# Designing a minibinder against a type I restriction-modification specificity protein

The target is a type I restriction modification DNA specificity domain-containing protein from Bacteroidales.

Target sequence: MEYKKYKLGDICKIFGRIGFRGYTTEDLVSSPANGAISLSPSNIVDGVMDLSKCTYINWEKYEESPEIKIASNDIVIVKTGNSYGRTAIIRNVEHPMTLNPQFVVLKNIQINPVYLSYFLKTDEFQKQVYGIVGGSAIPTLSQENLARLIVRVPNENIQNTIADILDSLEGKIEVNKRINDKFRGDGKATL

Starting binder sequence: SYENLTPGEQEEEDRGQRERNRARLAELEGEVEAAVEKYKGTFGEDDLDDFKFAAKQVLKRVH

Predicted complex (target, then binder):
Amino acid sequence: MEYKKYKLGDICKIFGRIGFRGYTTEDLVSSPANGAISLSPSNIVDGVMDLSKCTYINWEKYEESPEIKIASNDIVIVKTGNSYGRTAIIRNVEHPMTLNPQFVVLKNIQINPVYLSYFLKTDEFQKQVYGIVGGSAIPTLSQENLARLIVRVPNENIQNTIADILDSLEGKIEVNKRINDKFRGDGKATL
Amino acid sequence: SYENLTPGEQEEEDRGQRERNRARLAELEGEVEAAVEKYKGTFGEDDLDDFKFAAKQVLKRVH
Repeated sequence: MEYKKYKLGDICKIFGRIGFRGYTTEDLVSSPANGAISLSPSNIVDGVMDLSKCTYINWEKYEESPEIKIASNDIVIVKTGNSYGRTAIIRNVEHPMTLNPQFVVLKNIQINPVYLSYFLKTDEFQKQVYGIVGGSAIPTLSQENLARLIVRVPNENIQNTIADILDSLEGKIEVNKRINDKFRGDGKATL
Repeated sequence: SYENLTPGEQEEEDRGQRERNRARLAELEGEVEAAVEKYKGTFGEDDLDDFKFAAKQVLKRVH
């Protein structure tokens, strides 16, 4: 009554790196001046992006796969390995960013993307992820299976209220971390 | 600057930081509890449970 259930693939588009457009160590570069961030599962810490240590790939490989260029409010999900189901919303893109092969990205999200990012972390959703992958010899959350997982979508006002409250909490935490990092010197050296 | 502190001064600052984090967590938990009370008649039970879970995950990062 107050919500509808959708398949994830019915409310967004899901992209991953196409296998023949992969990259090797020869495509890696050591500086952000020479390439784009290639996101890895270690860049998601407690559901939030941590870009303090990044892998970079050259501009040619970045441009080769435009469908996985990351934009603000995209959501990334780890599909392969011990971190399968790990997810985060991309709130800021300060440097060009793409995915390593372990990820998919959700684009063109037709509901509040902040709400969706939090829903994807709930037990309700993660139990479905485990139900597909658990017990597999090689844990892989395929795009097809991910697209069939069920999202509970309340009306727009409830989505927005939940998203706004959680964003407010996140913002307060981020401000306090910046203050603490400034005292310890980590943030001061770059100004 | 923290780096210029003696080991004893660093330990005292670290304890102070933990106390500030604890106080900040209590404040934010109060905001979550207030939101739960405000919206319990508006959210469906499953939406409220998901909100509580999500808020708890957000607050884990205060430490």

All structures and binding effects described here are computed, not measured.

## The second helix beside the target's R152

What does D46E do, lengthening an acidic side chain early in the binder's second helix? Predicted binding stays about the same. The aspartate lies against the target's R152 and hydrogen-bonds to it through the backbone. Glutamate replaces that bond with a salt bridge to R152 and a hydrogen bond to the target's Y3. The exchange appears to be even, and the starting design stays.

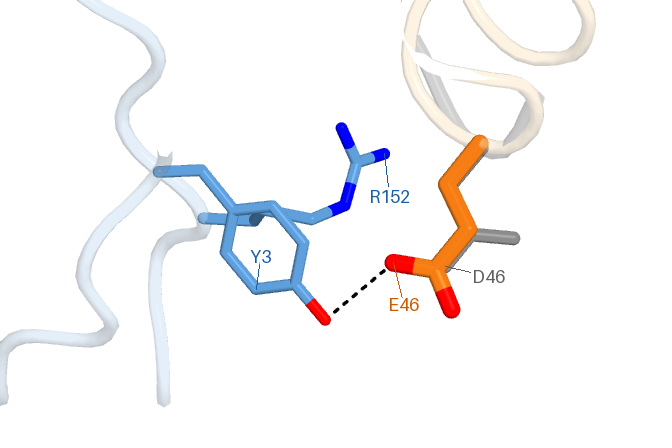
D46E near the target's Y3 and R152, with the old side chain in gray, the new one in orange and target residues in blue. Here and below, any dashes link polar atoms that lie close in one sampled model; only those that persist from model to model count as bonds in the text.

And if the same position becomes small and neutral, with D46S? Predicted affinity decreases, so aspartate remains. Serine still touches the target's R152, but the backbone hydrogen bond goes. The binder's F51 and V58 also lose contact with the target's I162 and Y118, respectively. Since either acid does better than serine, a negative charge probably helps beside this arginine.

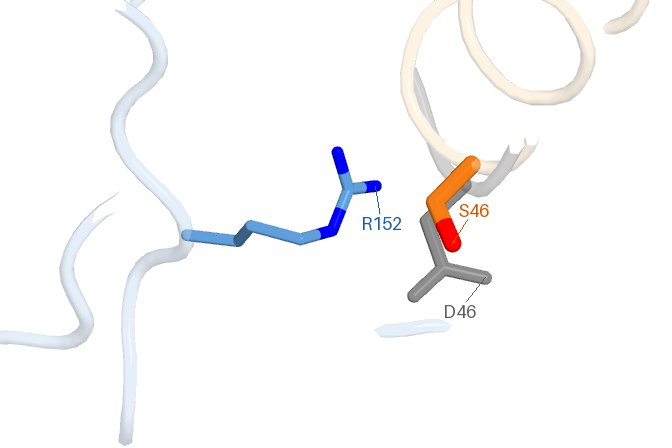
D46S beside the target's R152.

One turn further along, how does D50I fare, exchanging an acid for a branched hydrocarbon? It comes out ahead in the prediction and becomes the best design so far. The aspartate touches the target's T122 and forms a salt bridge with R152, but also sits near the like charge of E124. Isoleucine instead rests against the target's Y115, R152 and P154. Elsewhere, the binder's Q57 gains a hydrogen bond to the target's D123, while the binder's D47 gains contact with I158 and gives up its salt bridge to R152. Nonpolar packing and relief from repulsion plausibly outweigh the lost charge pairs.

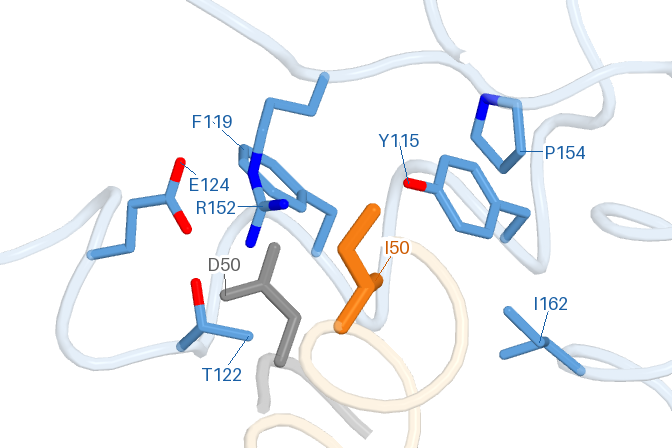
D50I among the target's Y115, T122, E124, R152 and P154.

## Along the second helix

With D50I in place, what comes of another change from charged to nonpolar, K56L? Predicted affinity hardly moves, and lysine stays. Neither side chain makes a lasting contact with the target from this spot on the second helix, so leucine presumably has nothing to bury itself against.

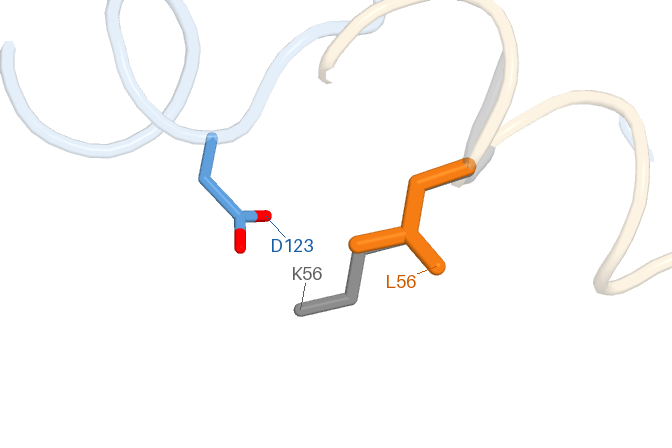
K56L, shown with the target's D123.

What about R61P, near the end of that helix? Predicted binding is far weaker, and the variant is set aside. The arginine lies against the target's D46, V48, E170 and I173 and forms salt bridges with E170 and E174. The proline variant cannot be placed reliably on the target, so its contacts are unknown. Proline lacks the amide hydrogen used in helical hydrogen bonding and may distort the backbone, though this variant alone cannot separate that effect from the loss of arginine.

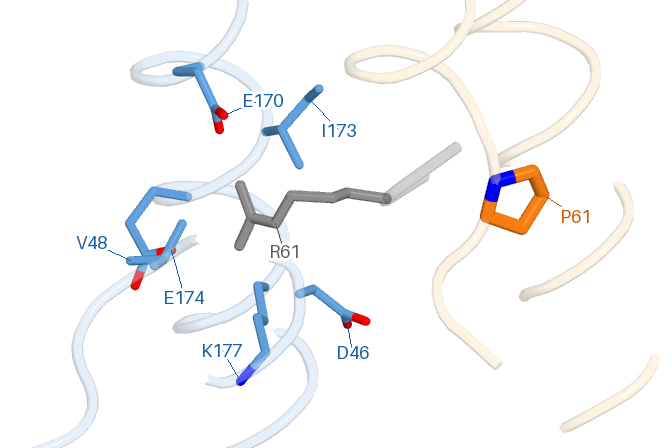
R61P laid onto the earlier design's pose, with the target's D46, V48, E170, I173 and E174.

Does adding a hydroxyl to a mid-helix ring, with F53Y, make a difference? The variant is about level with the best design so far in the prediction and is not kept. Phenylalanine only grazes the target's T122 and R152, and tyrosine only grazes T122. Neither ring seems engaged enough for the hydroxyl to matter.

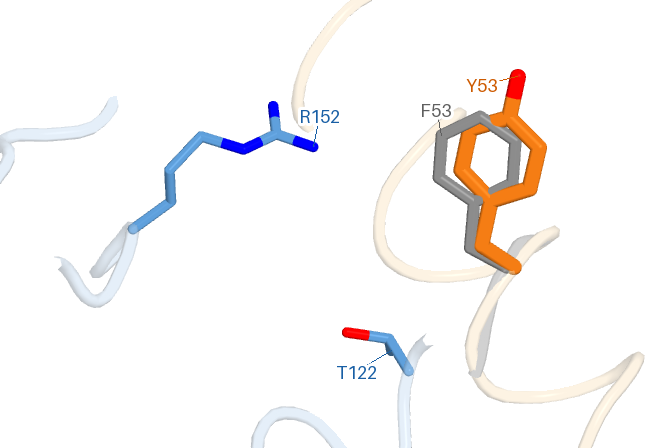
F53Y near the target's T122 and R152.

Suppose a side chain near the start of the helix is removed altogether, as in D47G: what follows? The substitution is predicted to be harmless but no help, so aspartate stays. Its contact with the target's I158 gives way to a faint brush with Y3 and I162. Other binder residues shift too: A35 and F43 gain contacts, while I50, F51 and Q57 lose some. These changes may roughly cancel.

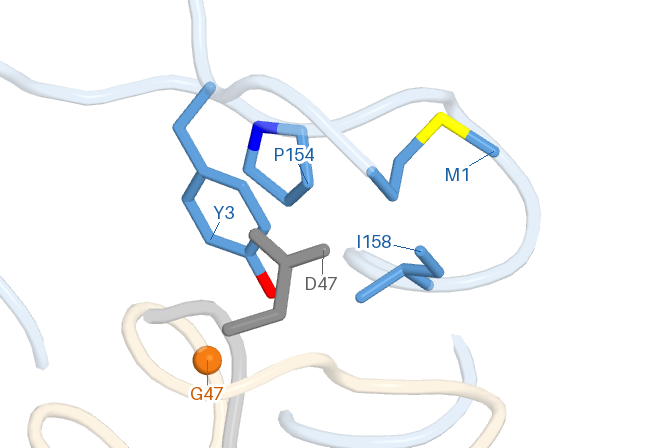
D47G with the target's M1, Y3, P154 and I158.

## The two ends of the binder

How does Y2Q affect the binder's N-terminal loop? Predicted binding is essentially unchanged, and tyrosine is retained. Its ring lies against the target's F183 and R184, whereas glutamine finds no stable partner. The binder's E13 also loses contact with F183, and its D14 loses a salt bridge to R184. That so much can go without a clear cost suggests this patch contributes little.

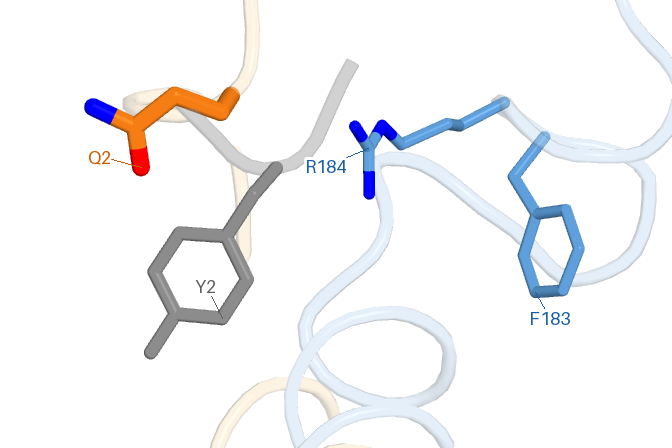
Y2Q beside the target's F183 and R184.

At the opposite end, what happens when R61E reverses a charge? The prediction is about even, and the best design so far keeps arginine. Glutamate still touches the target's D46, but loses the salt bridges to E170 and E174 and brings its own negative charge near E170. The contacts do not explain why this is tolerated. The result does suggest that the large penalty for R61P comes from proline's effect on the backbone more than from missing salt bridges.

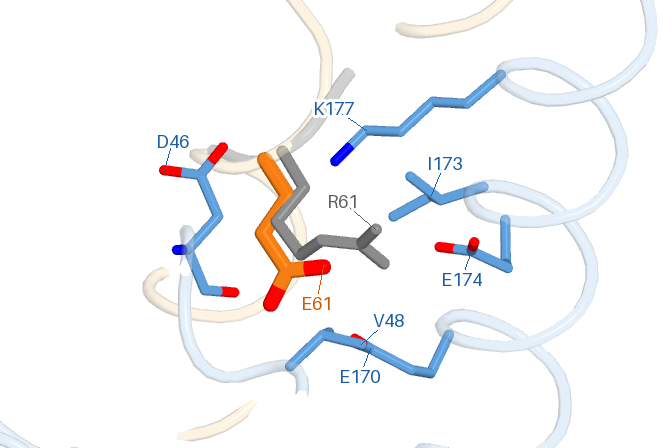
R61E among the target's D46, V48, E170, I173, E174 and K177.

What does S1Y do, placing a large ring at the very start of the binder? It is neutral in the prediction and is not carried forward. Serine has no consistent contact here, and tyrosine merely skims the target's F183. A chain end is often mobile, which may keep the ring from settling.

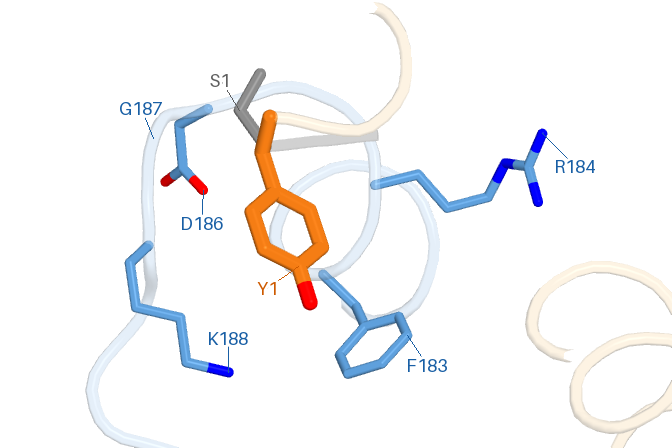
S1Y near the target's F183, R184 and G187, with the old binder laid onto the new pose.

## The connecting loop and the patch around the target's D123

In the loop between the binder's helices, what is the effect of enlarging a ring with F43W? Predicted affinity increases, making F43W/D50I the best design so far. Phenylalanine sits against the target's I158 and T161, and tryptophan keeps both while reaching I162 as well. The broader ring probably covers this largely nonpolar helical surface more completely. The gain comes even though the binder's R61 now lies near the like charge of the target's K177.

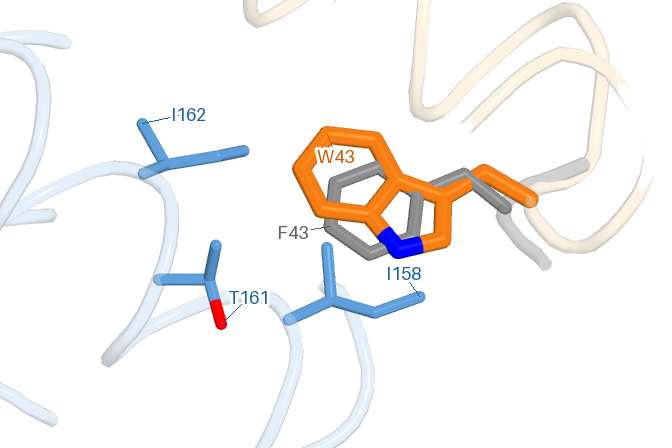
F43W against the target's I158, T161 and I162.

What if F53R trades a ring on the second helix for a positive charge? The variant comes out neither ahead nor behind in the prediction, so phenylalanine remains. Where the ring scarcely reaches the target's T122, arginine leans on it and forms salt bridges with D123 and E124. However, it also approaches the target's positive R152, and the binder's Q57 loses its hydrogen bond to D123. On a surface of mixed charge, attraction and repulsion may offset each other.

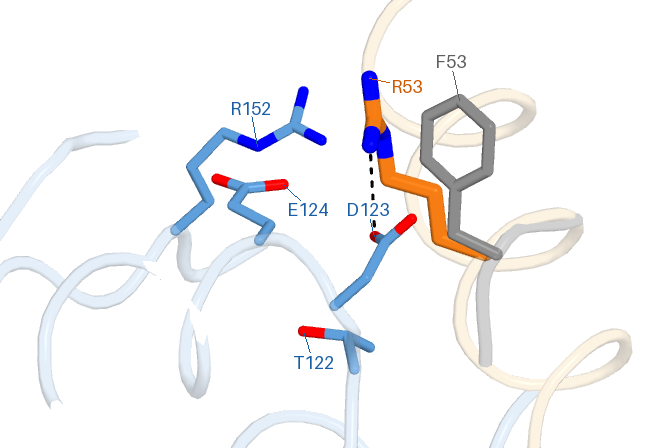
F53R with the target's T122, D123, E124 and R152.

How does a positive charge fare one turn along, with Q57K? Predicted affinity is much the same, and glutamine stays. Its hydrogen bond to the target's D123 becomes a salt bridge, and the lysine also lies along K121 and T122. Meanwhile, the binder's E31 loses contact with the target's L169. Charged groups must shed some water to pair, which may leave little net benefit.

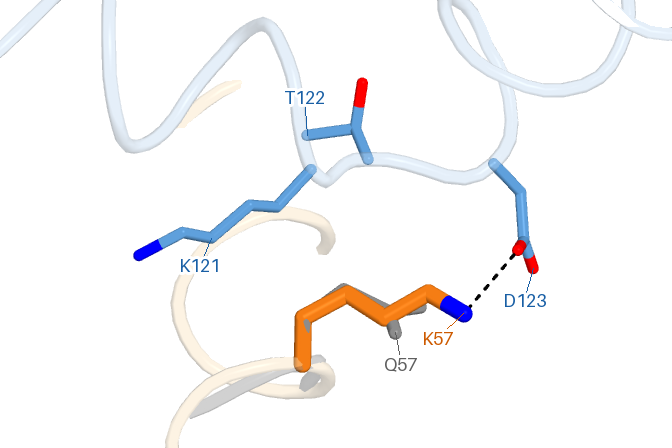
Q57K beside the target's K121, T122 and D123.

## The target-facing sides of both helices

On the binder's first helix, what results from R24L? Predicted binding is stronger, and the substitution joins F43W/D50I in the best design so far. Arginine hydrogen-bonds to the backbone of the target's K172, whereas leucine nestles against K172, I173 and N176. Nearby, the binder's R20 gains a hydrogen bond to the target's N180 and contact with F183, and the binder's N21 hydrogen-bonds to N176. A compact nonpolar side chain likely suits the isoleucine and the hydrocarbon stem of the lysine, and may let its polar neighbors settle against the target helix.

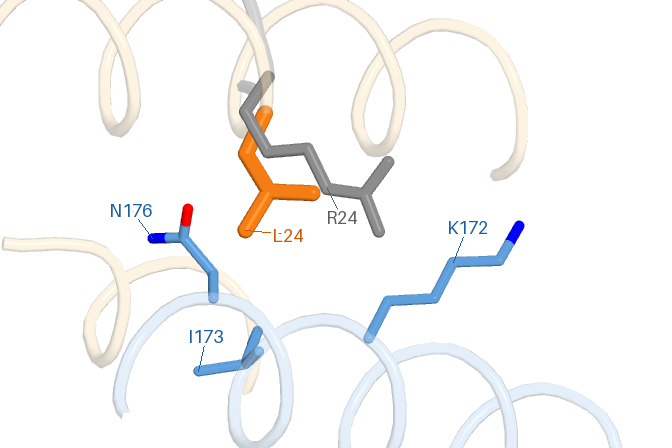
R24L against the target's K172, I173 and N176.

Earlier in that helix, does it matter if E13H replaces an acid with an imidazole ring? The prediction barely changes, and glutamate is kept. Both side chains rest on the target's F183, so this contact seems indifferent to which of them supplies it.

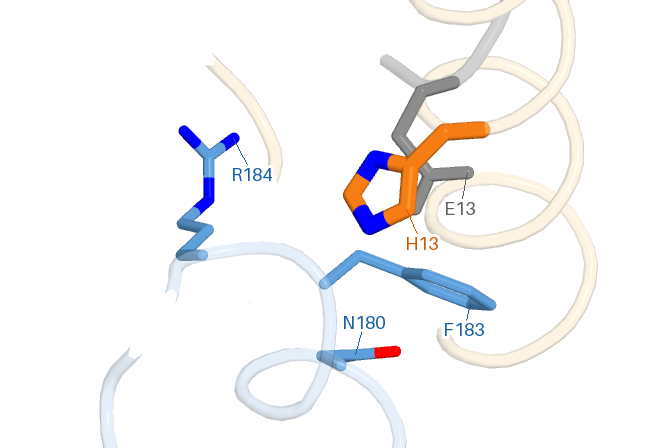
E13H near the target's N180, F183 and R184.

Over on the second helix, what does Q57E do, turning an amide into an acid of similar size? It is predicted to be harmless, with no advantage, and is not adopted. The hydrogen bond to the target's D123 disappears, and glutamate makes only glancing contact with K121, T122 and D123. With neutral, positive and negative side chains all faring alike, position 57 probably contributes little.

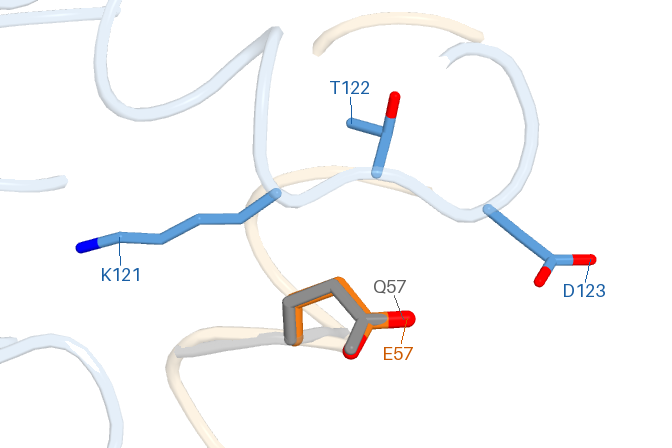
Q57E beside the target's K121, T122 and D123.

## The interface as a whole

The best design overall is R24L/F43W/D50I. Its predicted binding is far stronger than that of the starting design, and its interface is modelled with confidence.

Final binder sequence: SYENLTPGEQEEEDRGQRERNRALLAELEGEVEAAVEKYKGTWGEDDLDIFKFAAKQVLKRVH

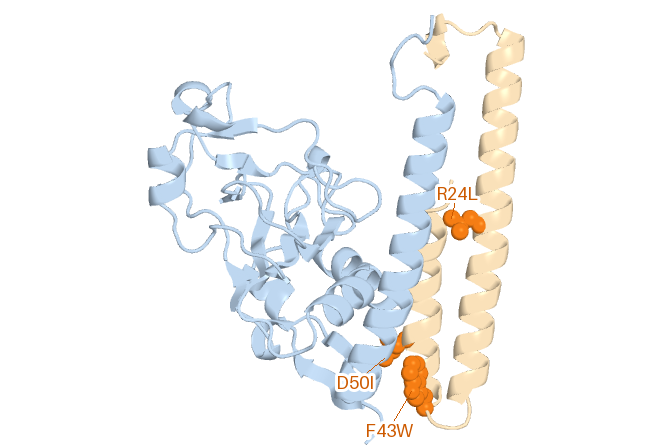
The final complex, with the target in pale blue, the binder in pale orange and the side chains of R24L/F43W/D50I as orange spheres.

So what does this target want from a binder? The predictions favor nonpolar side chains along its helix from I158 to N176 and on the adjoining patch of Y115, R152 and P154. In the binder, that means leucine at 24, a broad aromatic ring at 43 and a branched hydrocarbon at 50. The binder's L28, F51, V58 and V62 lie along the same target helix in the model, though no variant tests them. At binder position 46, either acid is favored over serine, at least in the starting design.

The predictions are largely indifferent to the substitutions tried at binder positions 1, 2, 13, 47, 53, 56 and 57, and even to charge reversal at 61. They give no clear reward for extra salt bridges around the target's D123, or for nonpolar groups that scarcely reach the target. They favor avoiding the charged residues tried where nonpolar ones can pack, arginine at 24 and aspartate at 50, and above all keeping proline out of the second helix at position 61.